The target is a bacterial YdhG-like domain-containing protein.

Target sequence: MSEQKTRPNTGDVAQFIAQIEDAAKRADSLALITMMETITGAPPVLWGTMIGFDRYHYRYASGHDGDAFLVGFAQRKTEFSIYLMGTYSPEETEQRDALLAKLGKHRMGKGCLYVKRLSDIDMSVLEQLARNSVATLRATYPET

Starting minibinder sequence: MDMEMMYESDQLWEKSDNPELVDRLSKARVGFLEVQGKDDELAERYIARAEELIEEMKKDLAQ

Predicted starting complex, target first:
Amino acid sequence: MSEQKTRPNTGDVAQFIAQIEDAAKRADSLALITMMETITGAPPVLWGTMIGFDRYHYRYASGHDGDAFLVGFAQRKTEFSIYLMGTYSPEETEQRDALLAKLGKHRMGKGCLYVKRLSDIDMSVLEQLARNSVATLRATYPET
Amino acid sequence: MDMEMMYESDQLWEKSDNPELVDRLSKARVGFLEVQGKDDELAERYIARAEELIEEMKKDLAQ
Repeated sequence: MSEQKTRPNTGDVAQFIAQIEDAAKRADSLALITMMETITGAPPVLWGTMIGFDRYHYRYASGHDGDAFLVGFAQRKTEFSIYLMGTYSPEETEQRDALLAKLGKHRMGKGCLYVKRLSDIDMSVLEQLARNSVATLRATYPET
Repeated sequence: MDMEMMYESDQLWEKSDNPELVDRLSKARVGFLEVQGKDDELAERYIARAEELIEEMKKDLAQ
């Protein structure tokens, strides 16, 4: 069965992208991969249907632990979900909001950034948002 | 955040037509992201809340 929905799986990303029927969404996915790989220095990895870059390990006093990617995205039916998990840190809010105001057409909600097409946004602004988010997570989880 | 929870919530949100449960889970996820690495006790409370809401949404969808 599909028991590895959220475990990293490096072997399937190219095949997963090739199966995206819409050529524009496929090209947008490749652009996100290029950007996030450049930011992190890590190759794309499947986490279920999410494509994630790099990873960190968390562990709480209760014993709850696991791995998470530093940045990633998922191509959904009508839009991309872009996971900027470090941008929610309180000290990042002012800069995040200023960048979002320059980004172009998007929605924020559910802990996620939603964009229909990359042509709707300024990619240099998205890159800065992603770099800031990754830097914050690396500072928070400096362990290798 | 637990990537299993991230994956599960994304799947549930695409299927759910219960806006109140969607909103509550969204707030738990955002709350977690705001405090992770800063306040571990509060982060764990948000994790537990999100787990409860995920189970509630699964039961709601099973109707």

Every structure and binding outcome here comes from computation rather than experiment.

## Candidate 1: positions 40 and 43

The starting binder is our reference. The edits are D to I at position 40 and A to Y at position 43, in helix 3, where both original residues rest against the target's Y60.

In simulations of the complex, the variant binds far less favorably than the reference. No reliable binding arrangement emerges, so there are no new contacts to read. Two bulkier side chains may crowd Y60.

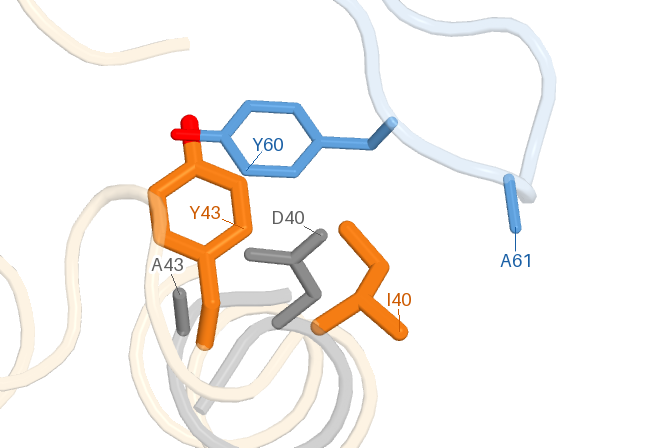
D to I at position 40 and A to Y at position 43 near the target's Y60 and A61, with old side chains gray, new ones orange and target residues blue. Each close-up shows one of several predicted models, with close polar atoms joined by dashes; only those that persist from model to model count as bonds in the text.

## Candidate 2: positions 11 and 44

The edits are Q to D at position 11 and E to F at position 44. Q11 only grazes the target's T49 and R76, while E44 lies against its Y60 and hydrogen-bonds to its S62.

The predicted effect is weaker binding. D11 forms a salt bridge with R76, and F44 meets Y60, S62 and H64. A phenyl ring cannot keep the hydrogen bond, a loss that may outweigh these gains.

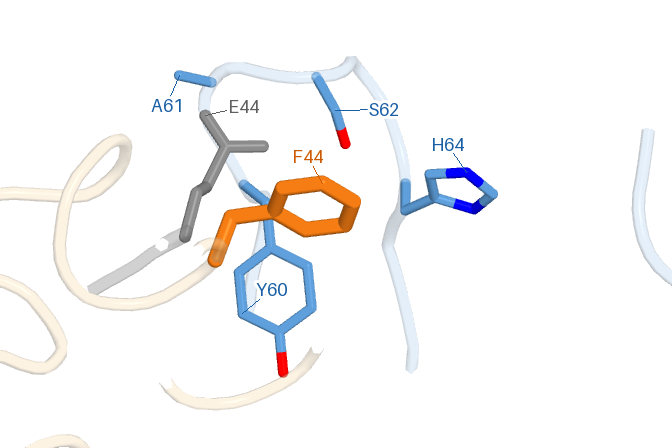
E to F at position 44, with the target's Y60, A61, S62 and H64.

## Candidate 3: positions 13 and 47

We change W to E at position 13 and I to L at position 47. W13 leans on the target's K110, and I47 on its Y60 and H64.

Predicted binding drops. E13 scarcely reaches K110 despite its opposite charge, and L47 keeps only H64. Either loss of nonpolar contact could be responsible.

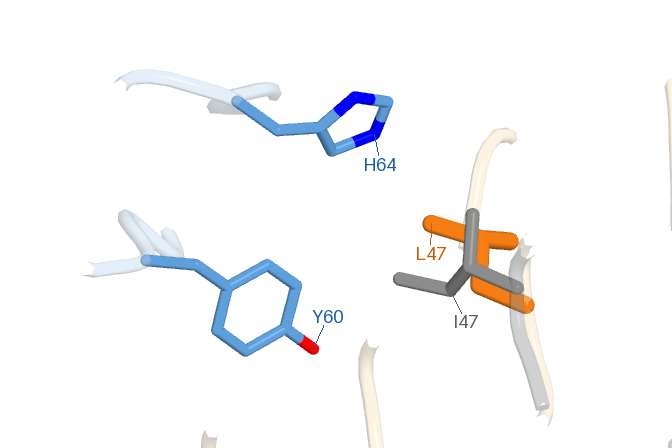
I to L at position 47, with the target's Y60 and H64.

## Candidate 4: positions 10 and 33

The edits are D to N at position 10 and L to R at position 33. D10 forms a salt bridge with the target's R76 and a hydrogen bond with its Y83. L33 nestles among the target's M85, Y88 and G111.

Introducing the pair greatly lowers predicted affinity, and the binder finds no dependable placement. Both edits are plausible causes: one removes the charge facing R76, and the other puts a charge into a largely nonpolar patch.

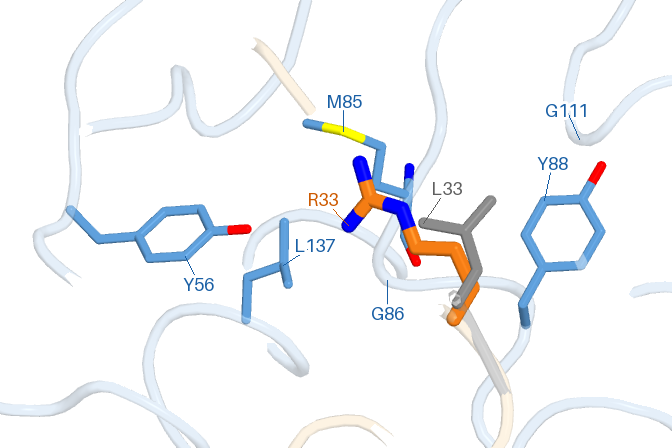
L to R at position 33, overlaid on the reference pose, with the target's Y56, M85, G86, Y88, G111 and L137.

## Candidate 5: positions 29 and 40

Here we change R to K at position 29 and D to L at position 40. R29 hydrogen-bonds to the backbone of the target's K110, and D40 contacts its Y60.

The variant shows reduced binding in the model. K29 preserves the backbone bond, but L40 leaves Y60, and the binder's Q36 loses its hydrogen bond to the target's Y56. A hydrophobic residue may fit position 40 poorly, though the edits are not tested separately.

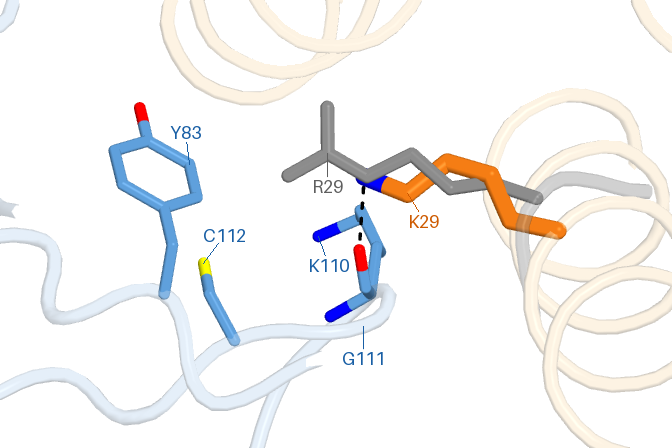
R to K at position 29, with the target's Y83, K110, G111 and C112.

## Candidate 6: positions 43 and 47

The edits are A to F at position 43 and I to F at position 47. Both original residues touch the target's Y60, and I47 also touches its H64.

The simulated complex is less favorable than the reference. Both rings reach Y60, and F43 adds the target's Y58, but the H64 contact disappears and the binder's D40 slips off Y60. As in candidate 1, this region may have little room for added bulk.

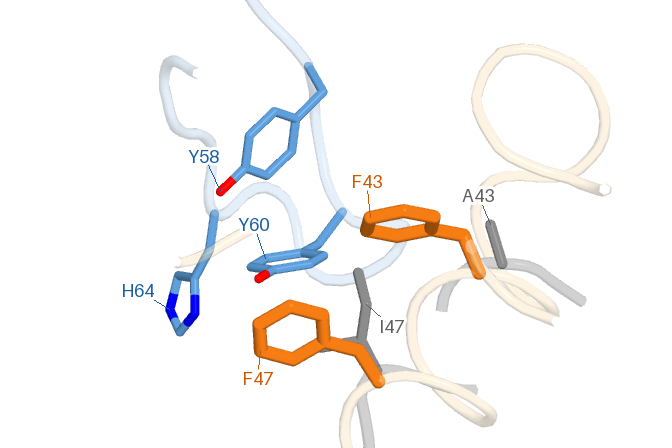
A to F at position 43 and I to F at position 47, with the target's Y58, Y60 and H64.

## Candidate 7: positions 14 and 44

We change E to D at position 14 and E to K at position 44. E14 pairs with the target's R76, while E44 contacts its Y60 and S62.

Binding is expected to weaken. D14 retains the salt bridge, and K44 still lies along Y60 but makes no hydrogen bond to S62. That missing bond is the likelier cause.

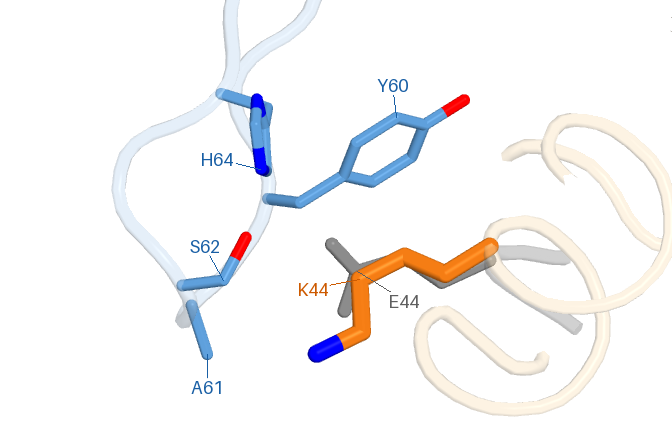
E to K at position 44, with the target's Y60, A61, S62 and H64.

## Candidate 8: positions 13 and 36

The edits are W to F at position 13 and Q to M at position 36. W13 rests on the target's K110. Q36, in the loop after helix 2, hydrogen-bonds to the target's Y56.

Given these edits, predicted binding rises. F13 keeps the K110 contact, and the binder's V30 joins it. M36 settles against the target's Y56 and Y141, where a flexible nonpolar chain may suit the aromatic rings better than an amide does. Neither edit can be credited alone, and both carry forward into the new reference.

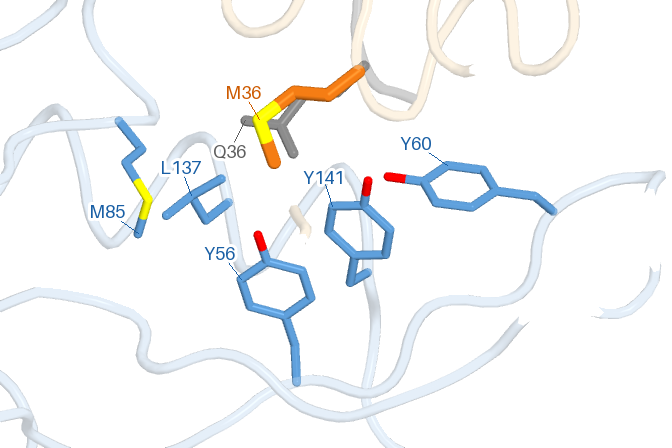
Q to M at position 36, with the target's Y56, Y60, M85, L137 and Y141.

## Candidate 9: positions 3 and 37

We change M to Q at position 3 and G to K at position 37. M3 sits among the target's W47, M50, A68 and F69, and the backbone of G37 hydrogen-bonds to its Y141.

Introducing these edits sharply lowers predicted affinity, and the binder shifts. Q3 bonds to the F69 backbone but loses W47, while K37 trades Y141 for a salt bridge with the target's E92. The new polar contacts apparently cannot replace the hydrophobic anchor and the glycine's fit.

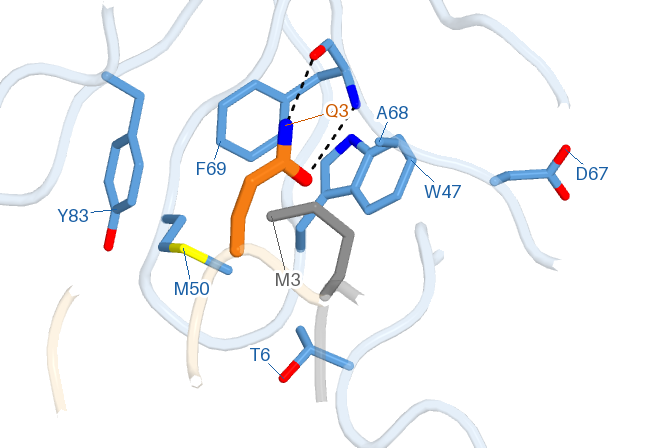
M to Q at position 3, with the target's T6, W47, M50, D67, A68, F69 and Y83.

## Candidate 10: positions 10 and 44

The edits are D to E at position 10 and E to N at position 44. D10 engages the target's R76 and Y83. In this reference, E44 touches the target's Y60 and bonds to both the side chain and backbone of its S62.

The variant shows poorer computed binding. E10 forms a salt bridge with R76 but exchanges Y83 for the target's S81, and the shorter N44 hardly reaches its partners. Side-chain length may matter at both sites.

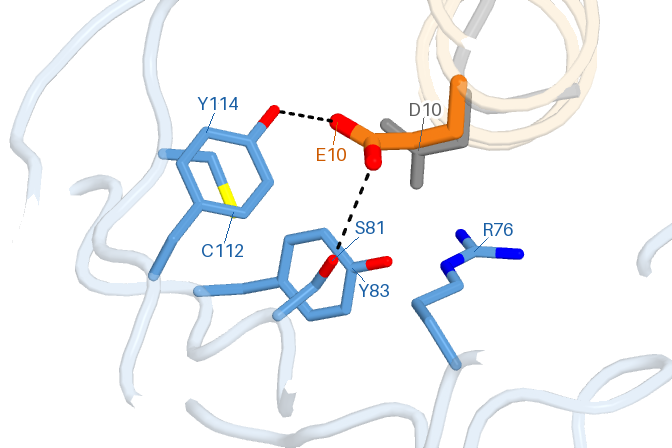
D to E at position 10, with the target's R76, S81, Y83, C112 and Y114.

## Candidate 11: positions 29 and 44

We change R to A at position 29 and E to F at position 44. The original residues hydrogen-bond to the target's K110 backbone and S62, respectively.

In simulations, this variant binds far less favorably than the reference. A29 makes no lasting contact, and F44 again meets the target's Y60, S62 and H64 without hydrogen bonding. Losing polar anchors on two helices probably explains the steep decline.

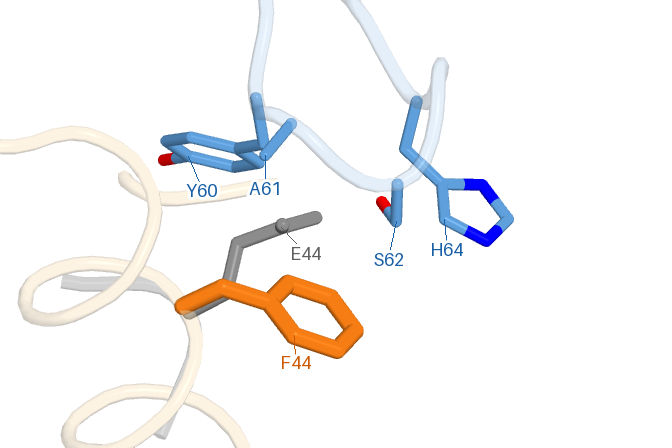
E to F at position 44, with the target's Y60, A61, S62 and H64.

## Candidate 12: positions 4 and 44

The edits are E to L at position 4 and E to K at position 44. E4 touches the target's K5, and E44 holds its Y60 and S62.

The computed result is weaker binding. L4 merely brushes the target's S2 and T6, and K44 keeps only Y60. Every replacement at position 44 loses the S62 bonding and accompanies a predicted decline, which suggests that glutamate matters, although a second edit is always present.

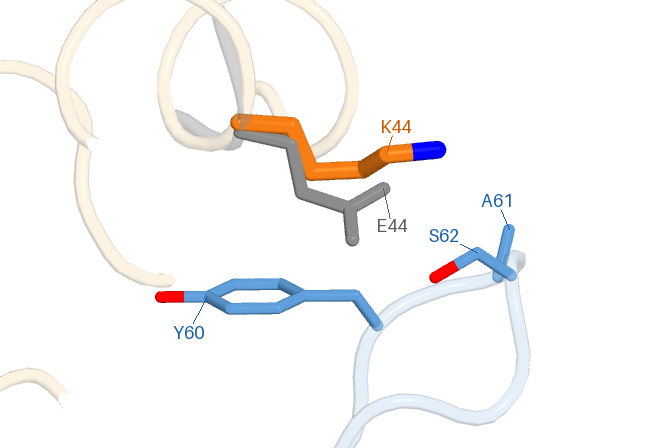
E to K at position 44, with the target's Y60, A61 and S62.

## Candidate 13: positions 2 and 29

We change D to K at position 2 and R to I at position 29. D2 skims the target's Y58, while R29 bonds to its K110 backbone.

Modelled binding drops. K2 remains peripheral, and I29 has no side-chain donor to make the backbone bond. The binder's M6 and D10 also lose packing against the target's Y83. The missing bond plausibly contributes, as with alanine in candidate 11.

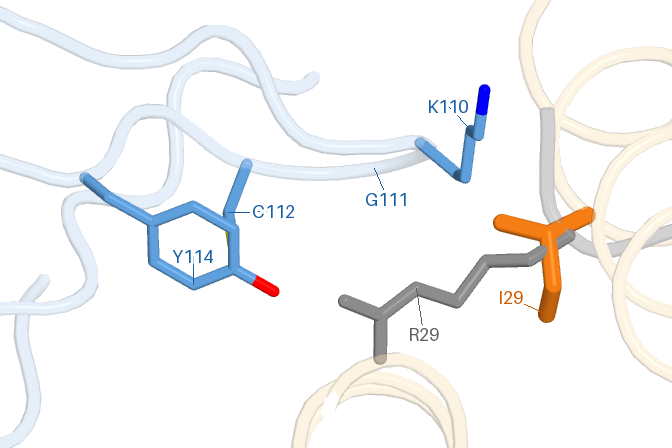
R to I at position 29, with the target's K110, G111, C112 and Y114.

## Candidate 14: positions 34 and 40

The edits are E to K at position 34 and D to E at position 40. E34 lies against the target's Y88, and D40 against its Y60.

Introducing the pair raises predicted affinity. Yet both new residues make only glancing contacts: K34 with the target's Y88, S89 and P90, and E40 with its Y60 and Y141. The binder's E4 regains a hydrogen bond to the target's T6, but the contacts do not clearly explain the gain. Both edits join the reference.

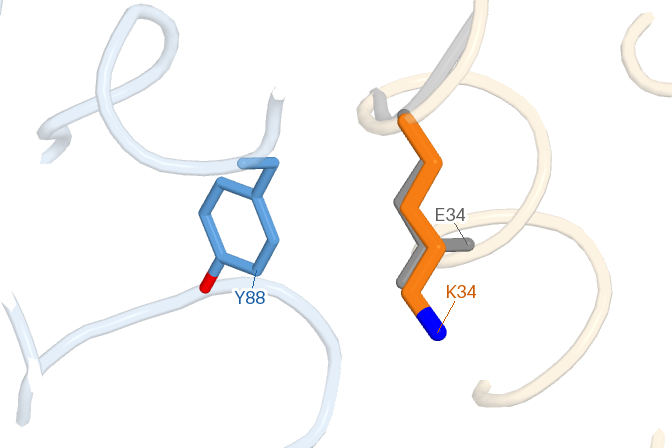
E to K at position 34, with the target's Y88.

## Candidate 15: positions 1 and 36

We change M to F at position 1 and M to V at position 36. M1 touches the target's M85 and bonds through its own backbone to Y56. M36 rests on the target's Y56 and Y141.

The variant shows greatly reduced binding in the model. F1 leaves M85 and bonds to the target's Y58 instead. V36 barely reaches Y141, and the binder's G37 loses its bond there. Short, branched valine probably cannot span the space that methionine fills, though position 1 may contribute too.

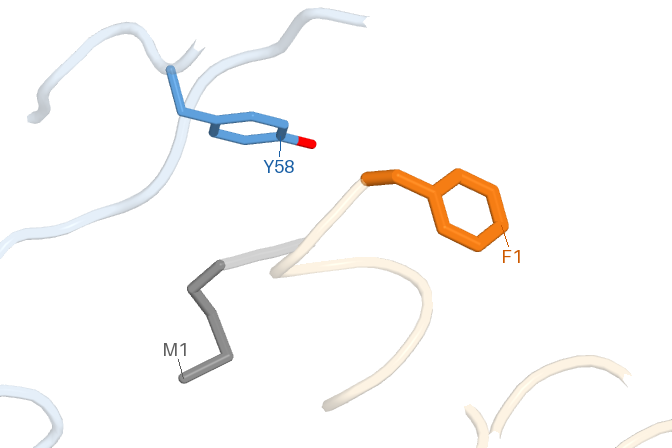
M to F at position 1, with the old binder overlaid on the new pose and the target's Y58.

## Candidate 16: positions 19 and 51

The edits are P to E at position 19, in helix 2, and E to K at position 51, in helix 3. Neither original residue makes sustained contact with the target.

The simulated variant binds about as favorably as the reference, which stays in place. The new residues also remain clear of the target, which probably explains the tolerance.

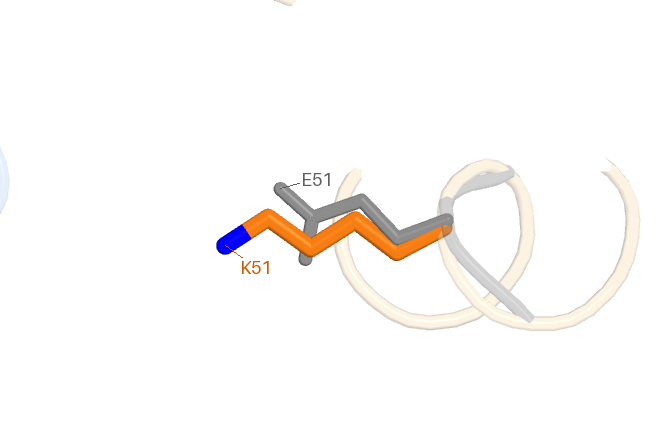
E to K at position 51, with no target residue near enough to draw.

## Candidate 17: positions 26 and 30

We change S to N at position 26 and V to A at position 30. Both original residues press against the target's K110, and S26 also hydrogen-bonds to its backbone.

Binding is expected to become much weaker. N26 and A30 still touch K110, but the hydrogen bond is gone. The binder shifts, and helix 1 loses contacts with the target's T6 and R76. A close fit around K110 may help position the whole binder.

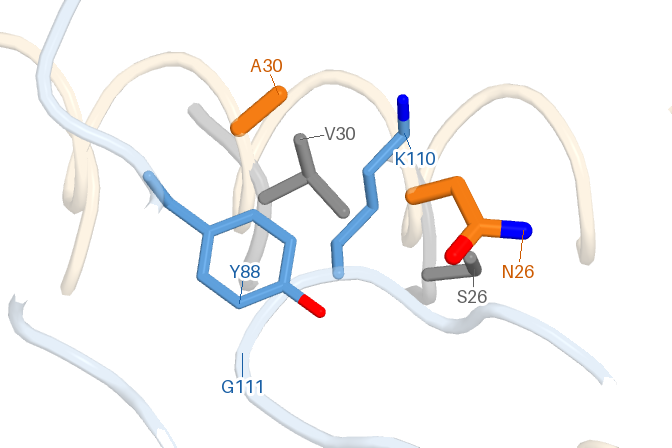
V to A at position 30 and S to N at position 26, with the target's Y88, K110 and G111.

## What the target wants

The best design is candidate 14, which is predicted to bind far better than the start. It carries W to F at position 13, E to K at position 34, Q to M at position 36 and D to E at position 40.

Final sequence: MDMEMMYESDQLFEKSDNPELVDRLSKARVGFLKVMGKDEELAERYIARAEELIEEMKKDLAQ

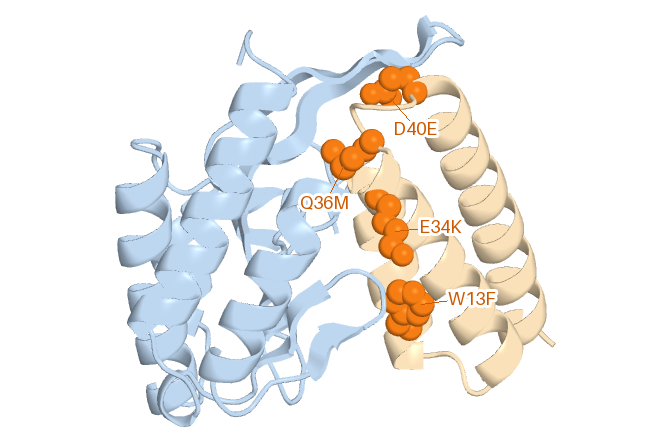
The whole final complex, with the target pale blue, the binder pale orange and side chains that differ from the start as orange spheres.

Because the edits come in pairs, individual preferences remain inferences. The predictions favor nonpolar side chains at three binder sites: M3 against the target's W47, M50, A68 and F69; L33 against its M85, Y88 and G111; and M36 against its Y56 and Y141, with G37 beside it.

They also favor precisely placed polar groups: D10 for the target's R76 and Y83, E44 for its S62, and S26 and R29 for its K110 backbone. An aromatic residue at position 13 and valine at position 30 complete the fit around K110.

Near the target's Y60, the predictions favor keeping A43 small, I47 unchanged and position 40 acidic. They argue against extra aromatic bulk there, polar or charged replacements at positions 3 and 33, shortening position 36, and giving up established hydrogen bonds at positions 26, 29 and 44.